Researcher: The target is a YhcH/YjgK/YiaL family protein from Photobacterium, and the binder is a 91-residue minibinder.
Target sequence: MIFGEIKQPLHALPMAFQKAITFINTHDMAQLENGRYEIDGDRMFANVMSFETQAAAAKQGEVHQQYIDFQYLISGEERIDVSLNLTDCIPATDYDHDNDFALVETMPNTSSLLLKPGMFLAIFPQQPHKPGCVVTTPMMIKKVVIKIHQQCLV
Starting binder sequence: MERFFAARGLSPREERLRRLFERHLRARLSDAETEALLRKIARDPRYRAAARQTFRGILEGLEGNPRASPSSLFDAAYTELRRRVRELEAQ
Structures and outcomes alike are computed, not measured: each verdict on binding is a prediction that rests on a modelled interface. Trial 1 makes four substitutions in the parent, meaning the best design so far: R23→Q in helix 1, and P66→E, R67→D and A68→R in the loop before helix 4. What happens?

Modeller: The variant scores far below the parent, so none of the four is kept. In the parent, binder R23 forms a salt bridge with target E105, and R67 lies against target F45 and Y67. P66 and A68 make only slight contact, near D98 and N99 and near N47. The variant has no reliably predicted pose, so its new contacts can't be read. One likely factor is that glutamine carries no charge and can't replace the salt bridge to E105, but the four changes aren't separated.

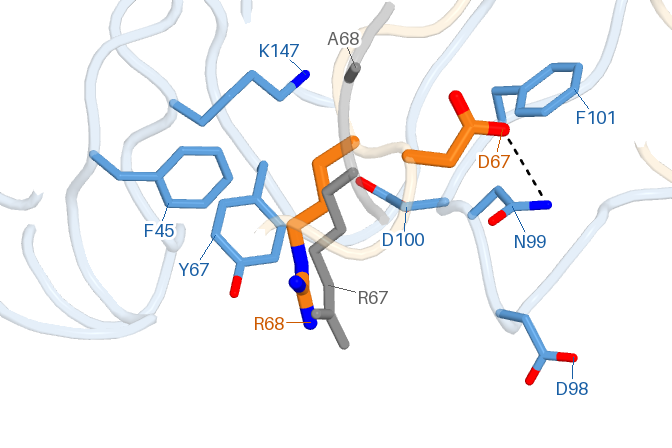
Close-up of R67→D and A68→R, with the old side chains gray, the new ones orange, and target residues including F45, Y67, D98 and N99 blue. Dashes in these pictures mark polar contacts in a single prediction; some don't hold up in repeat predictions, and the text doesn't count them.

Researcher: Trial 2 returns to the same parent and combines R13→N in helix 1 with P70→R, Y78→E and T79→V in helix 4. How does that set do?

Modeller: It is predicted to destabilize the complex strongly, and the parent stays. Before the change, R13 hydrogen-bonds to target N99, P70 packs against F101, and Y78 rests on Q54. T79 touches F51 and M140, and its side chain hydrogen-bonds to the backbone of E52. The model doesn't place the variant with confidence. Valine has no polar group to renew the bond to E52, which may be part of the loss.

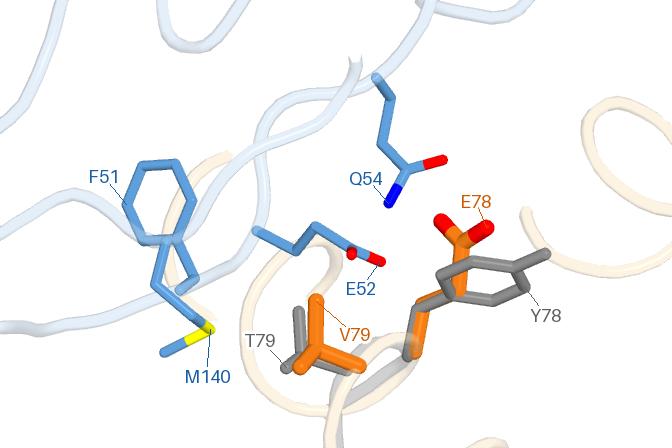
Close-up of Y78→E and T79→V, laid onto the earlier design's pose, with target residues F51, E52, Q54 and M140.

Researcher: In trial 3 the substitutions are R23→F in helix 1, L62→Y in helix 3, A68→G in the loop and D75→L in helix 4. What is the result?

Modeller: Predicted affinity decreases by a large margin, and the parent is unchanged. Two of these positions hold salt bridges in the parent: R23 with target E105, and D75 with target K59. D75 also lies against F51, while L62 and A68 are only marginally in contact. No trustworthy pose comes out for the variant. Phenylalanine and leucine are both uncharged, so neither salt bridge could survive, and that probably contributes.

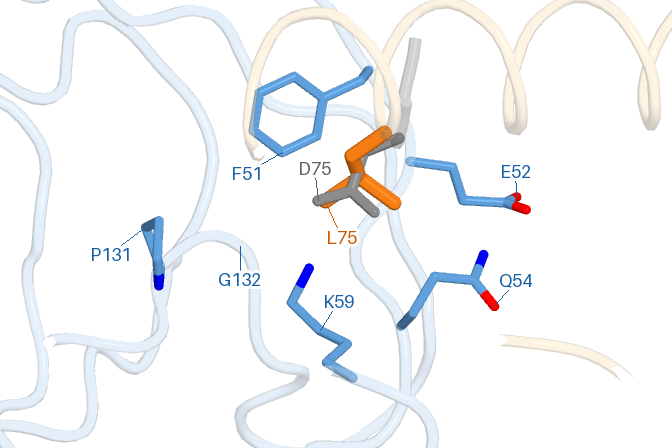
Close-up of D75→L, with target residues including F51, E52, Q54 and K59.

Researcher: Trial 4 is a single substitution, S71→A, near the start of helix 4. Does the parent change?

Modeller: No, the variant scores below the parent, by a plain rather than a large margin. With only one change, the loss belongs to S71→A. In the parent, S71 uses its backbone to hydrogen-bond with target E62 and sits against P131. Alanine also has a backbone that could make such a bond, and the variant's pose is uncertain, so the contacts don't explain the result.

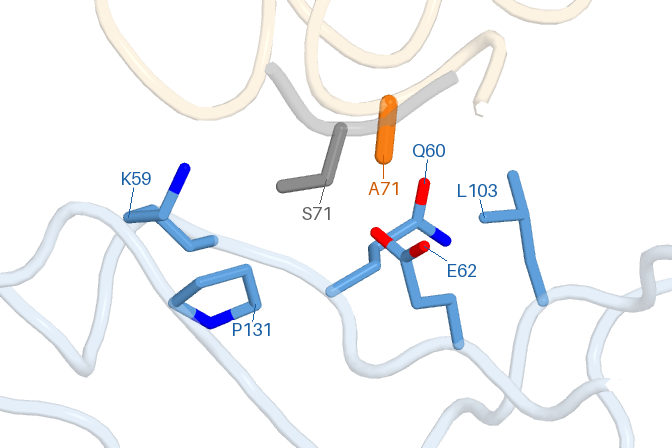
Close-up of S71→A, with target residues including K59, E62, L103 and P131.

Researcher: Trial 5 places two aspartates, L20→D in helix 1 and S69→D in the loop just before helix 4. What do the predictions say?

Modeller: The modelled interaction gets weaker, and both substitutions are dropped. L20 packs against target L103 in the parent, and S69 hydrogen-bonds to target E62. The variant's arrangement at the interface is unresolved. A charged aspartate is probably a poor partner for the apolar L103, though the trial doesn't show how much each position costs.

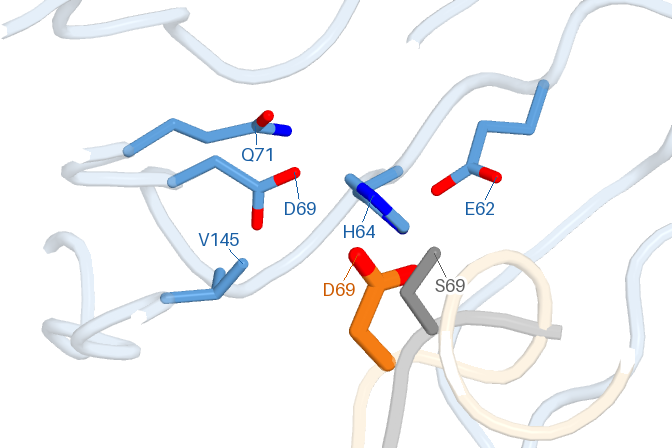
Close-up of S69→D, with target residues including E62, H64, D69 and V145.

Researcher: Trial 6 tries R28→P in helix 1, P66→T and S69→K in the loop, and A76→Q in helix 4. Where does it land?

Modeller: It lands below the parent, which carries on as it was. R28 does most of the work among these four: it rests on target Q54 and A58, and its side chain hydrogen-bonds to the backbone of A58, although its positive charge sits close to K59. S69 bonds to E62, and P66 and A76 contribute little. Again the variant lacks a dependable pose. Proline's side chain can't hydrogen-bond, so the link to A58 would be lost, which may explain some of the drop.

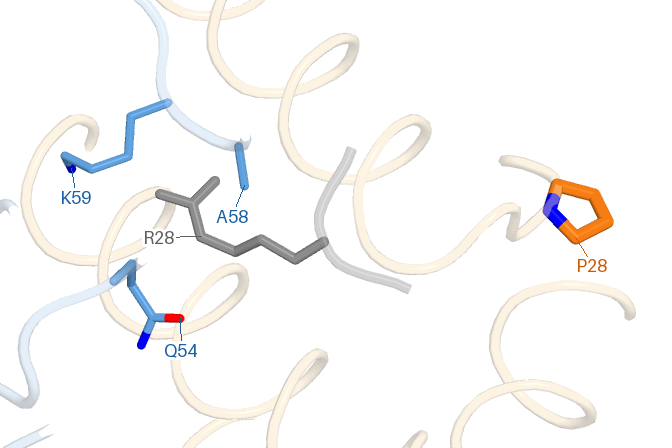
Close-up of R28→P, laid onto the earlier design's pose, with target residues Q54, A58 and K59.

Researcher: Trial 7 pairs R67→E in the loop with Y78→Q in helix 4. What is the outcome?

Modeller: This pair is predicted to destabilize the complex by a large margin, so the parent holds. R67 lies along target F45 and Y67, and Y78 covers Q54. What replaces those contacts is unknown, because the prediction settles on no clear pose. Glutamine lacks the aromatic ring that tyrosine sets against Q54, a plausible part of the loss, but the two changes can't be told apart.

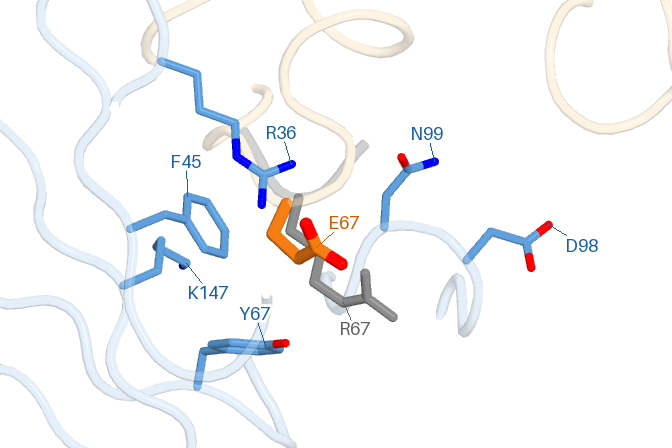
Close-up of R67→E, with target residues including R36, F45, Y67 and N99.

Researcher: Trial 8 goes back to two earlier positions, with R28→N in helix 1 and S71→K in helix 4. How does it compare?

Modeller: It scores far below the parent, and neither substitution is retained. At stake are R28's contacts with target Q54 and A58, and S71's backbone bond to E62 and its contact with P131. The variant's own contacts can't be judged from so doubtful a pose. Asparagine is much shorter than arginine and may not reach Q54 and A58, but the share due to S71→K is unknown.

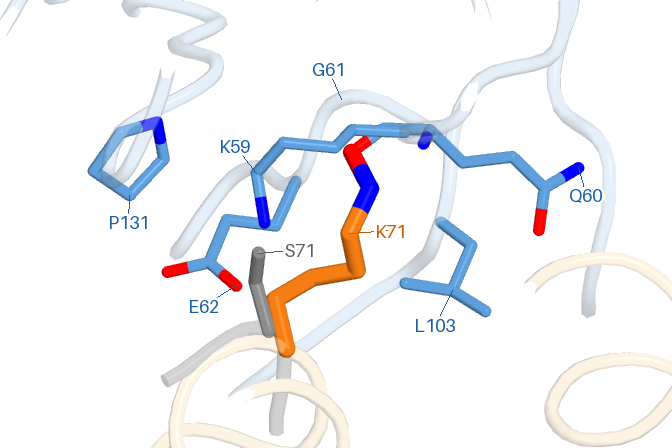
Close-up of S71→K, with target residues including K59, E62, L103 and P131.

Researcher: Trial 9 is G64→F alone, at the end of helix 3. Is there an effect?

Modeller: Predicted affinity stays about the same, so the parent keeps its glycine. Residue 64 is only marginally near target R36, before and after. Elsewhere, R13 trades its hydrogen bond to N99 for a salt bridge with D98, and N65 loses its bond to R36. The large phenylalanine seems to find no firm partner on the target, which fits the flat result.

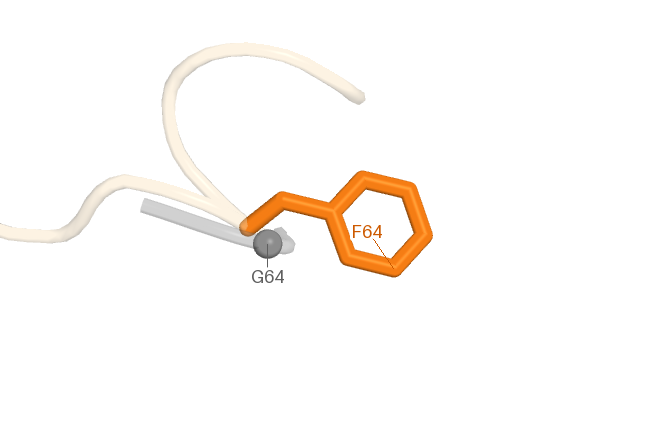
Close-up of G64→F, where no target residue is close enough to be drawn.

Researcher: Trial 10 combines L17→Y in helix 1 with S72→D in helix 4. What follows?

Modeller: The modelled interaction gets stronger, and both substitutions carry forward in a new parent. L17 had no steady target contact; Y17 hydrogen-bonds to D96 and N99 and packs against F101. D72 keeps S72's contacts with M49 and F51 and adds a salt bridge with K143, despite lying close to the like-charged E78. P70 also gains contact with E62. Pairing opposite charges at K143 probably helps, but the gain belongs to the pair, not to either change alone.

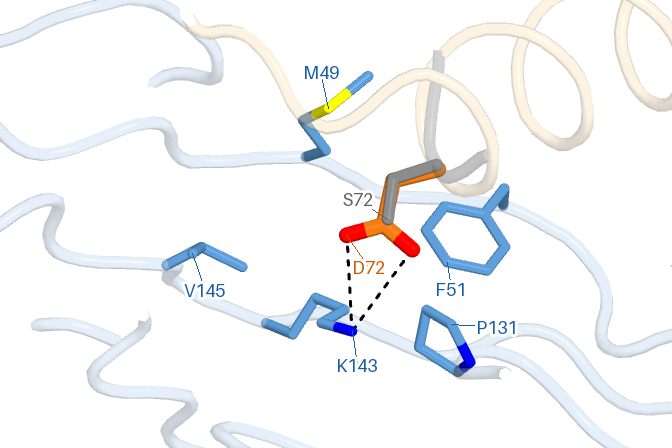
Close-up of S72→D, with target residues including M49, F51, P131 and K143.

Researcher: Trial 11 starts from that parent and makes Y17→S in helix 1 and P70→K in helix 4. What becomes of it?

Modeller: Predicted affinity decreases sharply, and Y17 and P70 stay. S17 has no steady contact with the target, so the bonds to D96 and N99 and the packing on F101 all go. K70 still touches F101 and now N99, but it gives up E62 and L103. Serine is probably too small to stand in for tyrosine here, though P70→K may share the blame.

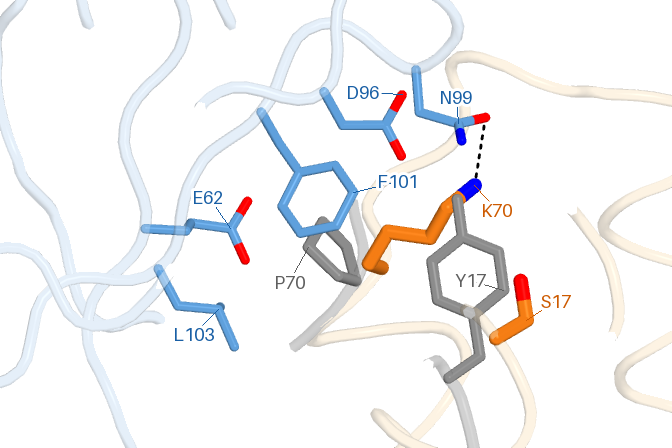
Close-up of Y17→S and P70→K, with target residues including D96, N99, F101 and L103.

Researcher: Trial 12 introduces R16→E and L20→E in helix 1, A68→E in the loop and A76→Q in helix 4. What does the model predict?

Modeller: It predicts a much less stable complex, and the parent is kept. R16 had a salt bridge with target D96; E16 only rests on T93. E20 holds on to L103 but loses T93. E68 has only loose contacts, and Q76 no longer packs firmly against F51. R67 also loses N99, and P70 loses E62. Reversing the charge at position 16 sets an acid near the acidic D96, a likely but unisolated cause.

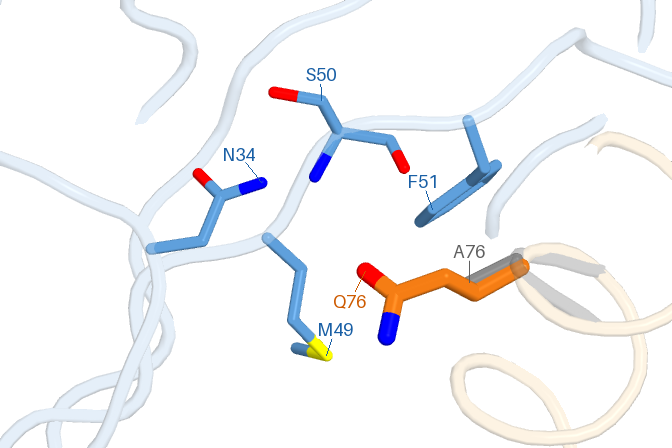
Close-up of A76→Q, with target residues N34, M49, S50 and F51.

Researcher: Trial 13 is L73→G alone, in helix 4. How does it fare?

Modeller: The variant scores far below the parent, and here the single substitution accounts for the whole loss. L73 packs against target M49, whereas G73 makes only faint contact with it. Glycine has no side chain to fill that space, which is the likely reason. L73 remains.

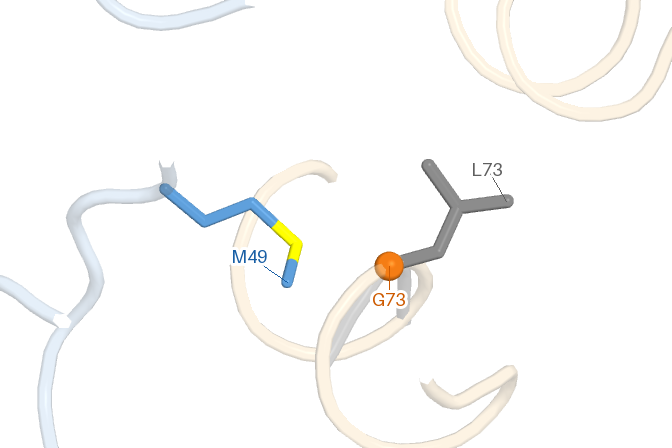
Close-up of L73→G, with target residue M49.

Researcher: Trial 14 makes one substitution in helix 1, R28→Q. What does it do?

Modeller: It is predicted to stabilize the complex, and Q28 joins the parent. Glutamine still rests on target Q54, and its side chain still hydrogen-bonds to the backbone of A58, though the packing on A58 itself is gone. The neutral side chain also removes a positive charge from beside K59, which probably accounts for the gain.

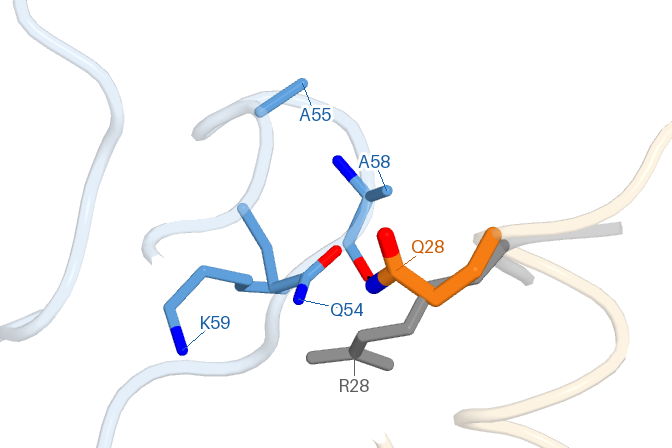
Close-up of R28→Q, with target residues Q54, A55, A58 and K59.

Researcher: Trial 15 adds S11→T in the loop before helix 1, A27→L in helix 1, A42→R in helix 2 and Y78→F in helix 4. What is the verdict?

Modeller: It scores above the parent, and all four substitutions are kept. L27 holds A58 and extends to Q60, while F78 packs against Q54 as Y78 did. T11 and R42 have no steady target contact. The larger apolar leucine may supply part of the gain, but the set isn't broken down.

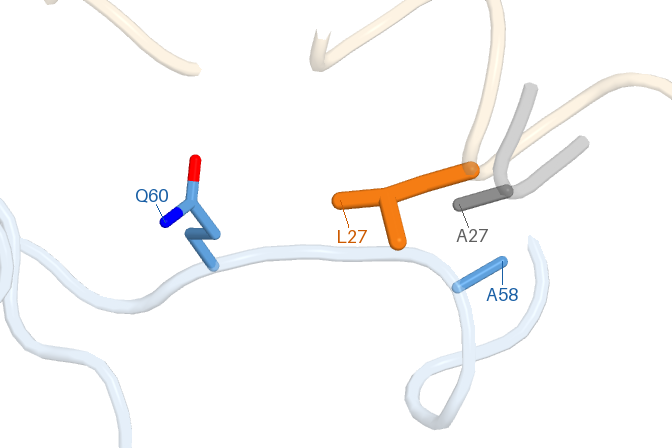
Close-up of A27→L, with target residues A58 and Q60.

Researcher: Which design is best overall, and what does this target want from a binder?

Modeller: The best is the design from trial 15, predicted to bind far better than the start.
Final binder sequence: MERFFAARGLTPREERYRRLFERHLRLQLSDAETEALLRKIRRDPRYRAAARQTFRGILEGLEGNPRASPSDLFDAAFTELRRRVRELEAQ

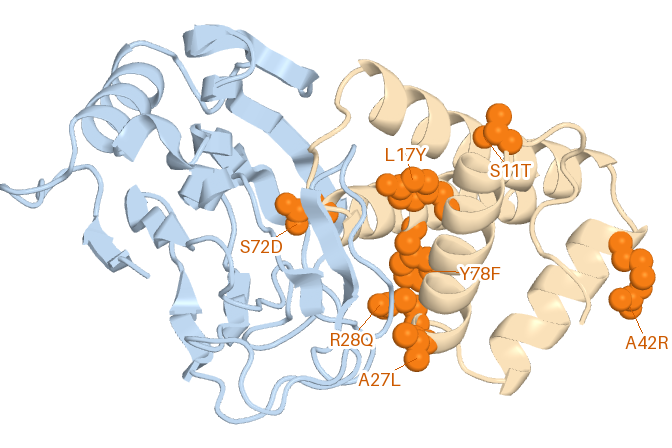
The whole final complex, target pale blue and binder pale orange, with the side chains that differ from the start as orange spheres.

The predictions favor a binder that works mainly through helices 1 and 4 and the loop before helix 4. The firmest lessons come from single substitutions: keep an apolar leucine at 73 against target M49, keep serine at 71, and use neutral glutamine at 28, near K59.

Other lessons come from combined changes and are less certain. In helix 1, the model favors arginine at 16 and 23 to face D96 and E105, tyrosine at 17 for D96, N99 and F101, and apolar leucine at 20 and 27. In helix 4, it favors aspartate at 72 and 75 to pair with K143 and K59, proline at 70, an aromatic residue at 78 on Q54, and threonine at 79. In the loop, R67 and S69 look worth keeping.

What to avoid follows from this: acids at 16, 20 or 67, uncharged residues at 23 or 75, and proline or the short asparagine at 28. Position 64 seems to matter little, since even a change from glycine to phenylalanine leaves the prediction about level.